Reading a nanobody interface, one mutation at a time

The target is an RGS domain-containing protein from the nematode order Rhabditida, and the sequence shown may be just one domain of it.

Target: MVVCCFGHFLKGEFSDENVDFWIECEEFRKMKEGKKSTIQKAHSIYNKYIAEQSPKEVNLDSDTRAATKAALENGAKPNMFSLAQTRIEQLMAKDSYRRFFKIKIIPGSINK

The binder is a nanobody of 112 residues.

Starting design: EVQLVESGGGLVQAGGSLRLSCVASGITIRTNLMAWYRQPPGNERDWVATIYGERPLYADSVKGRFTVSRDNAKNTLYLQMNSLEPEDTATYYCWDHKNRIWGQGTLVTVSS

In silico complex, binder last:
């Protein structure tokens, strides 16, 4: 049997969405406030990483999500993602984040 | 074509220091998010440190002991490891986040 979990685990350097979000936040800081493209980018980042059940949802508490949504609605200032970005830095730094547990497929078995 | 090659691993006594290098070819790393990961024997690969631009980030377990840096002229990423502990024993890997490329790894063994 083919071990399908390996393919998913390879995508799941599970910090991948965290690192991608972090990079996008850093680049967003450099964008000019008030431009249509800046507002569109802010919505794109929010909908990709922060909205519940988003495609690359990062692990944030409800207060951080709400503050970020409010900042989006308040003109998408360049620092609007700073709180969320800091939370992701703290998450990635913790030992518990690095030691997540997943059910492993038995090595050497050709099954699902 | 694109390659990351780590070096500098070896056997060191607890309390000692090592400097790892990761030489990139086929890409320029100056603008990429670059990272160090480590895989202890029999365990999953854990994040150690990241650098983007001039901003480093560290896992809590290595903060204050390890320093990530890069030399853009040599297209090389470094990890200075001080105050090494037996728990730091692992194969250390260089990661280029933009190109999704791992190096081959370099083994670090810290003896008590």
């Amino acid at each position: 049997m083919v071990v399908c979990c390996f393919g998913h685990f390879l995508k799941g350097e599970f910090s991948d969405e965290n690192v991608d979000f972090w990079i996008e936040c850093e680049e967003f800081r450099k964008m000019k406030e008030g431009k249509k493209s800046t507002i569109q980018k802010a919505h794109s980042i929010y909908n990709k990483y922060i909205a519940e059940q988003s495609p690359k949802e990062v692990n944030l508490d409800s207060d951080t999500r709400a503050a970020t949504k409010a900042a989006l609605e308040n003109g998408a200032k360049p620092n609007m993602f700073s709180l969320a970005q800091t939370r992701i830095e703290q998450l990635m730094a913790k030992d518990s984040y690095r030691r997540f547990f997943k059910i492993k497929i038995i090595p050497g078995s050709i099954n699902k | 074509e694109v390659q990351l090659v780590e070096s500098g691993g070896g056997l060191v006594q607890a309390g000692g220091s090592l400097r790892l290098s990761c030489v990139a070819s086929g890409i320029t790393i100056r603008t990429n998010l670059m990272a160090w990961y480590r895989q202890p024997p029999g365990n999953e690969r854990d994040w150690v440190a990241t650098i983007y631009g001039e901003r480093p980030l560290y896992a809590d377990s290595v903060k204050g002991r390890f320093t990530v840096s890069r030399d853009n002229a040599k297209n090389t990423l470094y990890l200075q490891m001080n105050s090494l502990e037996p728990e730091d024993t692992a194969t250390y890997y260089c990661w280029d986040h933009k190109n999704r490329i791992w190096g081959q790894g370099t083994l670090v063994t810290v003896s008590s």

Numbering runs sequentially along each chain, without an antibody scheme. The target's site is mostly helical, with hydrophobic Val19, Trp22, Ile23 and Met92 among acidic Asp20, Glu26, Glu27 and Glu89, and a loop carrying Phe14 and Asp16. Nothing here is measured: every structure and outcome is a computed prediction. Each variant mutates the binder and is compared with the working design, the best so far.

Q: Arg55, in the binder's CDR2, lies against the target's Trp22 and forms salt bridges with Glu26 and Glu89, near the like-charged Arg29. Does histidine in place of Arg55 leave predicted binding unchanged?

A: No, it falls sharply, and the binder cannot be placed reliably. Histidine is shorter and mostly neutral, so it probably cannot bridge the two glutamates.

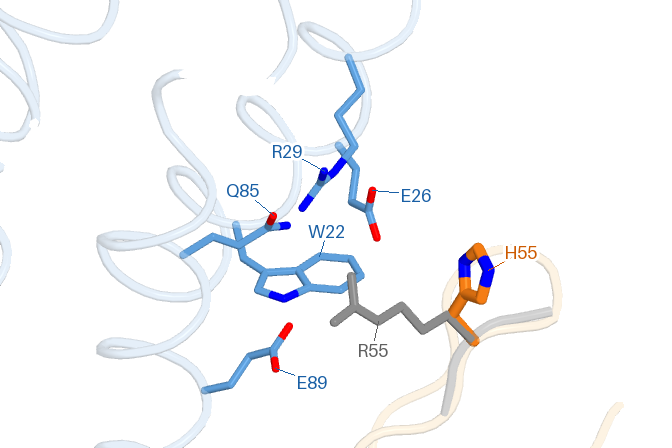
Histidine (orange, as for all new side chains) in place of Arg55 (gray, as for all old ones), laid onto the earlier pose near target Trp22, Glu26 and Glu89 (blue). These views use one predicted model apiece and draw its polar contacts as dashes; the discussion ignores those that don't recur across predictions.

Q: Tyr52, also in CDR2, touches the target's Trp22, Ile23, Glu26 and Glu27, hydrogen-bonding to the last. Does arginine in place of Tyr52 make the modelled association less stable?

A: Yes, much less, and no dependable pose emerges. A positive charge seems a poor exchange for the ring, even beside two glutamates.

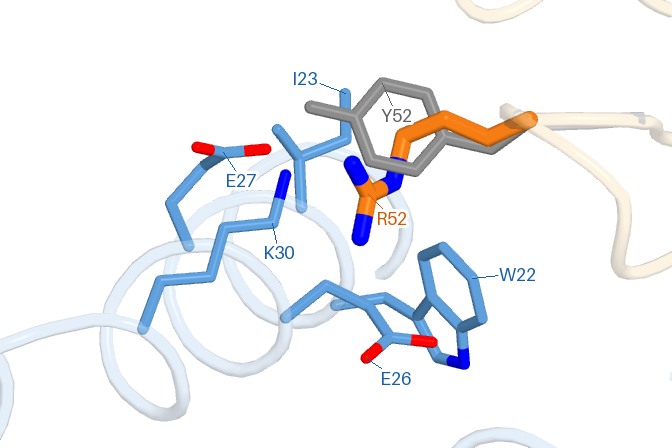
Arginine in place of Tyr52, laid onto the earlier pose near target Trp22, Ile23, Glu26 and Glu27.

Q: With glycine in place of Tyr52, is the variant a stronger predicted binder?

A: No, it is far weaker, and its position is uncertain. Glycine has no side chain to supply either the packing or the hydrogen bond.

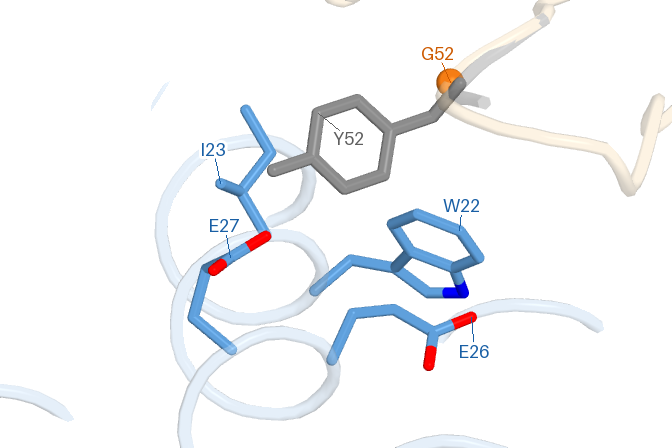
Glycine in place of Tyr52, laid onto the earlier pose near target Trp22, Ile23, Glu26 and Glu27.

Q: Tryptophan in place of Tyr52 offers the same patch a larger aromatic surface. Is predicted binding stronger or weaker?

A: Much weaker, again without a trustworthy pose. Aromatic character is evidently not enough; tyrosine's size and hydroxyl position may both matter.

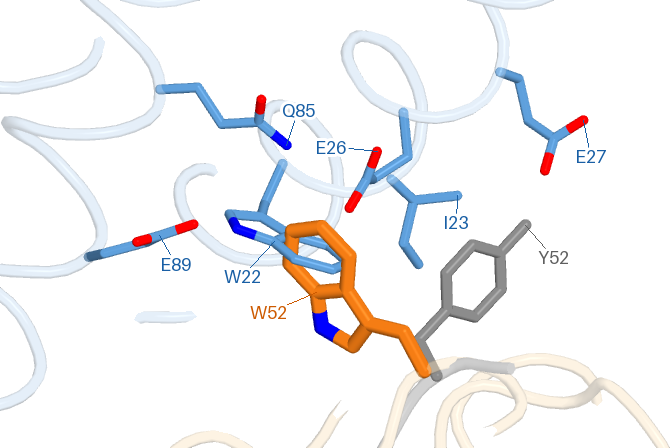
Tryptophan in place of Tyr52, laid onto the earlier pose near target Trp22, Ile23, Glu26 and Glu27.

Q: Ala59, in CDR2, rests against the target's Arg98. With lysine in place of Ala59, is the binder expected to hold more tightly or more loosely?

A: More tightly, and this becomes the working design. Lys59 hydrogen-bonds to the backbone of target Lys94, and the pose shifts. Binder Ser61 trades its hydrogen bond to Arg98 for one to Asp95, binder Arg45 meets Phe101, and binder Arg100 bonds to the Phe14 backbone. The gain may come from lysine's reach, the new seating, or both.

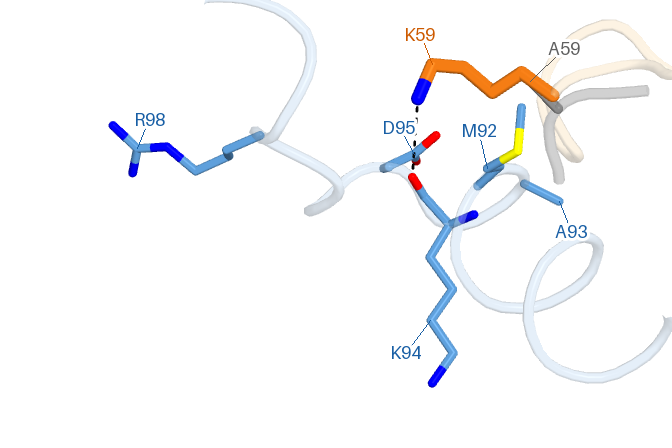
Lysine in place of Ala59, with target Ala93, Lys94, Asp95 and Arg98.

Q: Leu57, in CDR2, sits against the target's Trp22 and Glu89. A colleague expects poorer binding with aspartate in place of Leu57. Do the predictions agree?

A: Yes, it is far poorer, with no reliable placement. Aspartate likely sacrifices hydrophobic contact with Trp22 while bringing negative charge close to Glu89.

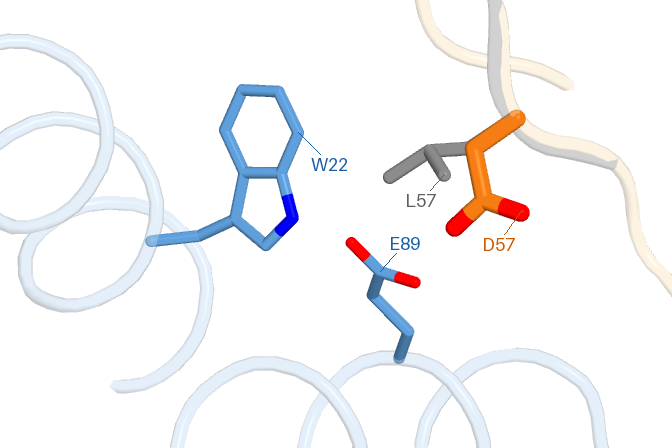
Aspartate in place of Leu57, laid onto the earlier pose near target Trp22 and Glu89.

Q: Return to the binder's tyrosine over target Trp22 and Ile23. Does leucine in place of Tyr52 leave computed binding unchanged?

A: No, it drops steeply, and the pose is unresolved. Leucine is hydrophobic but lacks both the flat ring and a partner for Glu27, which may be why.

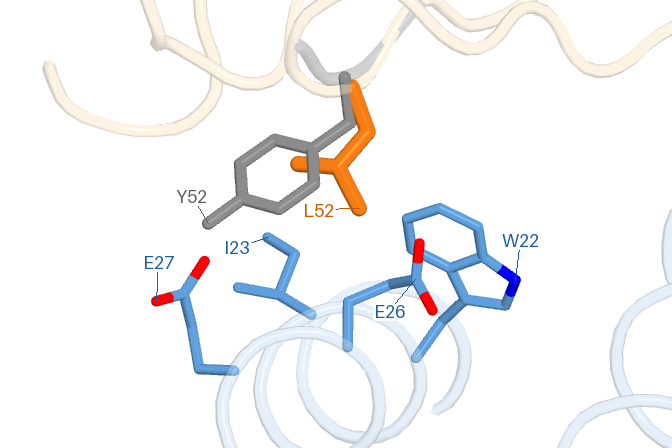
Leucine in place of Tyr52, laid onto the earlier pose near target Trp22, Ile23, Glu26 and Glu27.

Q: Trp95, in the binder's CDR3, touches the target's Phe14. Does valine in place of Trp95 destabilize the predicted complex?

A: Yes. Valine makes no lasting contact with the target, and the pose moves. Binder Leu33 and His97 both leave Val19, and Arg45 leaves Phe101, suggesting that the large ring helps seat other residues.

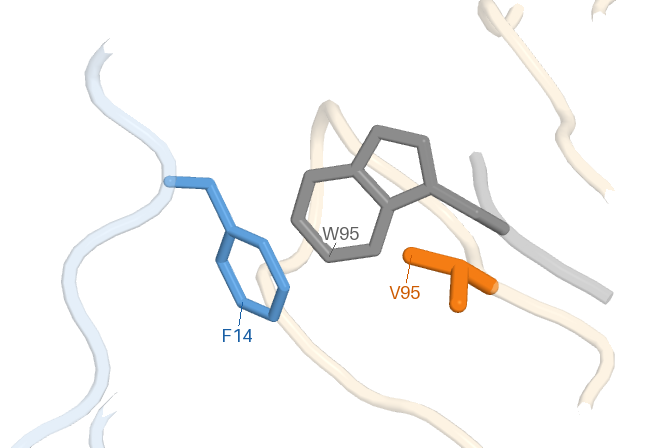
Valine in place of Trp95, with target Phe14.

Q: Glycine in place of Trp95 removes the side chain facing target Phe14 altogether. Is this a stronger binder in the model?

A: No, weaker. Gly95 has no steady partner, and in the shifted pose binder Trp102 meets Ile103 while binder Arg100 loses its salt bridge to Asp20. As with valine, lost bulk plausibly unsettles the surroundings.

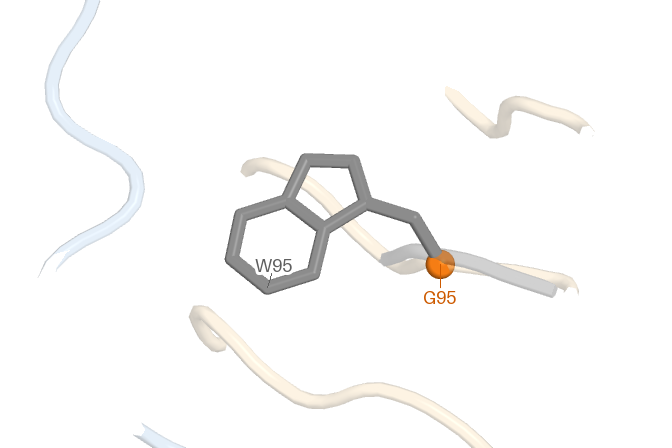
Glycine in place of Trp95, with the old binder laid onto the new pose and no target residue near enough to draw.

Q: Thr50, in CDR2, has no consistent contact with the target. With serine in place of Thr50, is predicted binding stronger or weaker?

A: Stronger, and the mutation joins Lys59 in the working design. Serine has no steady contact either, but the binder resettles. Its His97 touches target Asp16 and its Arg100 forms a salt bridge there, while Arg45 leaves Phe101, Trp95 leaves Phe14 and His97 leaves Ile23. The effect seems indirect, and these exchanges do not clearly explain it.

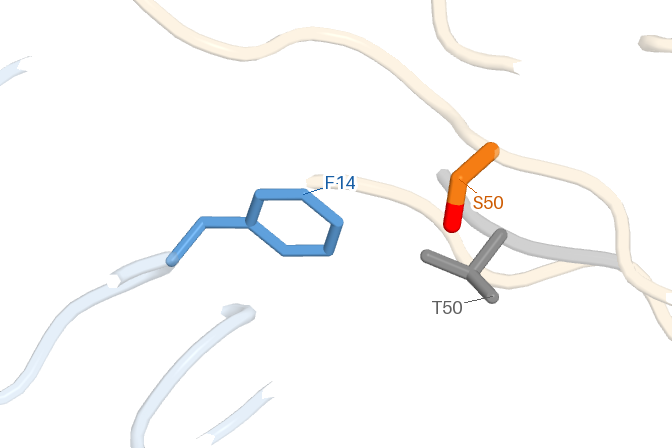
Serine in place of Thr50, with target Phe14.

Q: In this working design, binder Arg55 still touches Trp22 and bridges Glu26 and Glu89. Does histidine in place of Arg55 now give a tighter or looser predicted hold?

A: Looser. Histidine keeps the Trp22 contact but neither salt bridge, the likely cost. As the pose shifts, binder Trp95 and Arg100 regain Phe14 and Tyr37 meets Arg99, while His97 and Arg100 release Asp16.

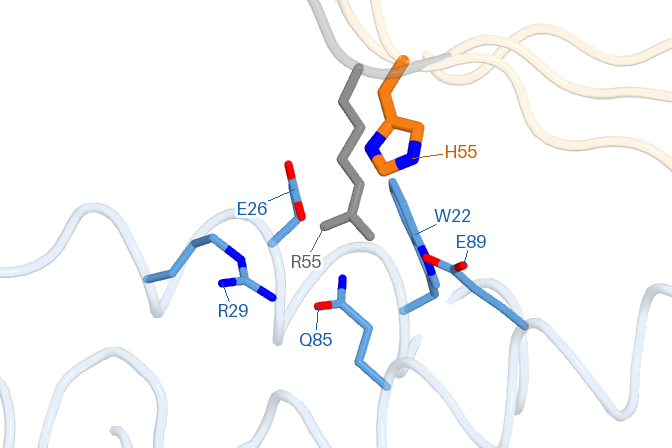
Histidine in place of Arg55, with target Trp22, Glu26, Arg29 and Glu89.

Q: Suppose someone expects poorer binding from valine in place of Leu57, the residue against target Trp22 and Glu89. Does the model agree?

A: Yes, and by a wide margin. Valine touches the same two residues, so the contacts do not explain the loss. Its shorter, branched shape may fit less well.

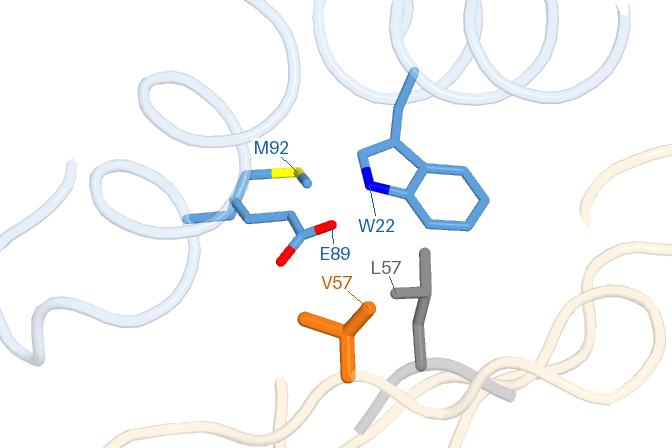
Valine in place of Leu57, with target Trp22, Glu89 and Met92.

Q: Does alanine in place of Leu57, leaving only a methyl group at that spot, keep predicted binding unchanged?

A: No, it falls a long way. Alanine loses Trp22 and only grazes Glu89, so it is probably too small. The binder shifts, with Trp47 reaching Ala93, Trp95 reaching Phe14 and His97 reaching Ile23, while His97 and Arg100 lose Asp16.

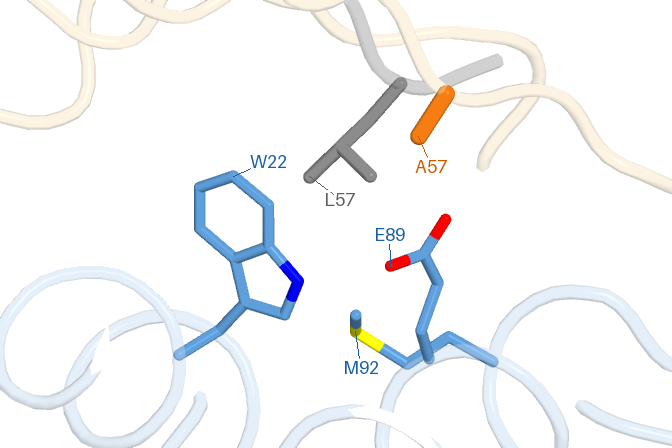
Alanine in place of Leu57, with target Trp22, Glu89 and Met92.

Q: Lysine in place of Tyr52 puts a flexible positive chain where the ring meets target Trp22, Ile23, Glu26 and Glu27. Is the computed association less stable?

A: Yes, far less, and no convincing pose is found. As with arginine, charge apparently cannot stand in for tyrosine's fit.

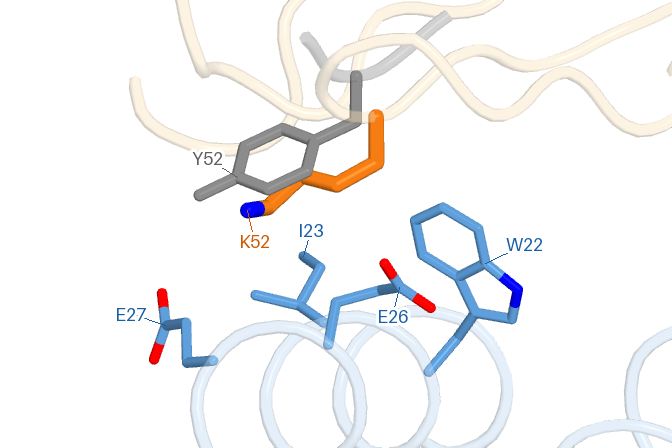
Lysine in place of Tyr52, laid onto the earlier pose near target Trp22, Ile23, Glu26 and Glu27.

Q: Phenylalanine in place of Leu57 adds bulk beside target Trp22 and Glu89. Is the variant a stronger predicted binder?

A: No, it is weaker. The ring keeps Trp22 but touches Met92 instead of Glu89, and the pose moves. This spot seems to want leucine's shape as well as its hydrophobicity.

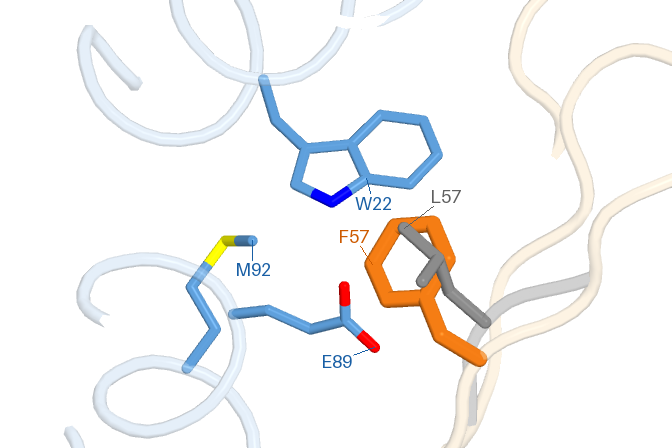
Phenylalanine in place of Leu57, with target Trp22, Glu89 and Met92.

Q: Leu33, in the binder's CDR1, lies on the target's Val19, Trp22 and Ile23. With phenylalanine in place of Leu33, is modelled binding stronger or weaker?

A: Stronger, and the mutation is kept. Phenylalanine meets the same three residues, perhaps covering that hydrophobic patch more fully. The pose adjusts, restoring binder Trp95 to Phe14, while His97 and Arg100 give up Asp16.

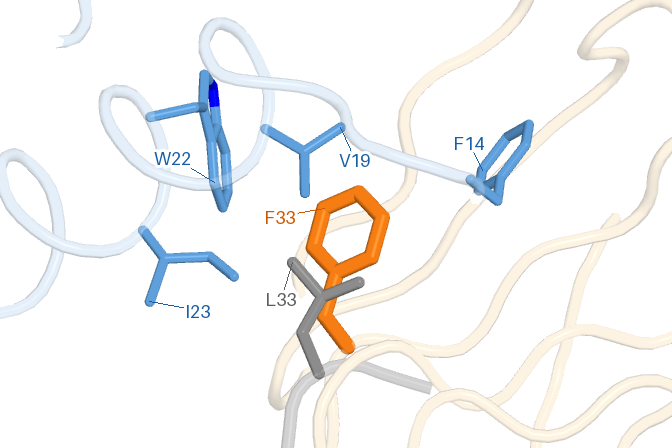
Phenylalanine in place of Leu33, with target Phe14, Val19, Trp22 and Ile23.

That variant is the best overall, carrying Phe33, Ser50 and Lys59. Its interface is modelled with confidence, and it is predicted to bind far better than the starting design.

Final design: EVQLVESGGGLVQAGGSLRLSCVASGITIRTNFMAWYRQPPGNERDWVASIYGERPLYKDSVKGRFTVSRDNAKNTLYLQMNSLEPEDTATYYCWDHKNRIWGQGTLVTVSS

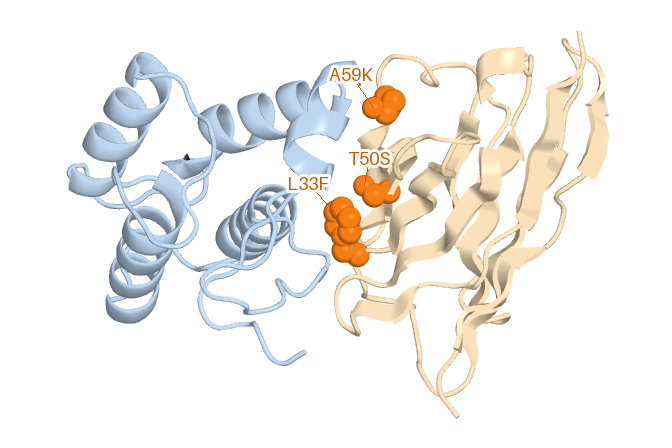
The whole final complex, with the target pale blue, the binder pale orange and the side chains that differ from the start as orange spheres.

What does this target want? The predictions favor a close fit around its Trp22, supplied by four binder positions: phenylalanine at 33 over the hydrophobic patch, tyrosine at 52 with a hydrogen bond to Glu27, arginine at 55 bridging Glu26 and Glu89, and leucine at 57.

They also favor tryptophan at binder position 95, which joins Tyr37 and Trp102 around target Phe14. Serine at 50 and lysine at 59 help, perhaps by adjusting the pose, since neither is among the final contacts. Binder Trp47 on Met92, Asp60 on Ala93, His97 on Val19, Asp20 and Ile23, and Arg100 on the Phe14 backbone complete the interface, though none is tested by mutation.

The predictions disfavor every tested replacement of binder Tyr52, histidine at 55, small residues at 95, and smaller, larger or acidic residues at 57.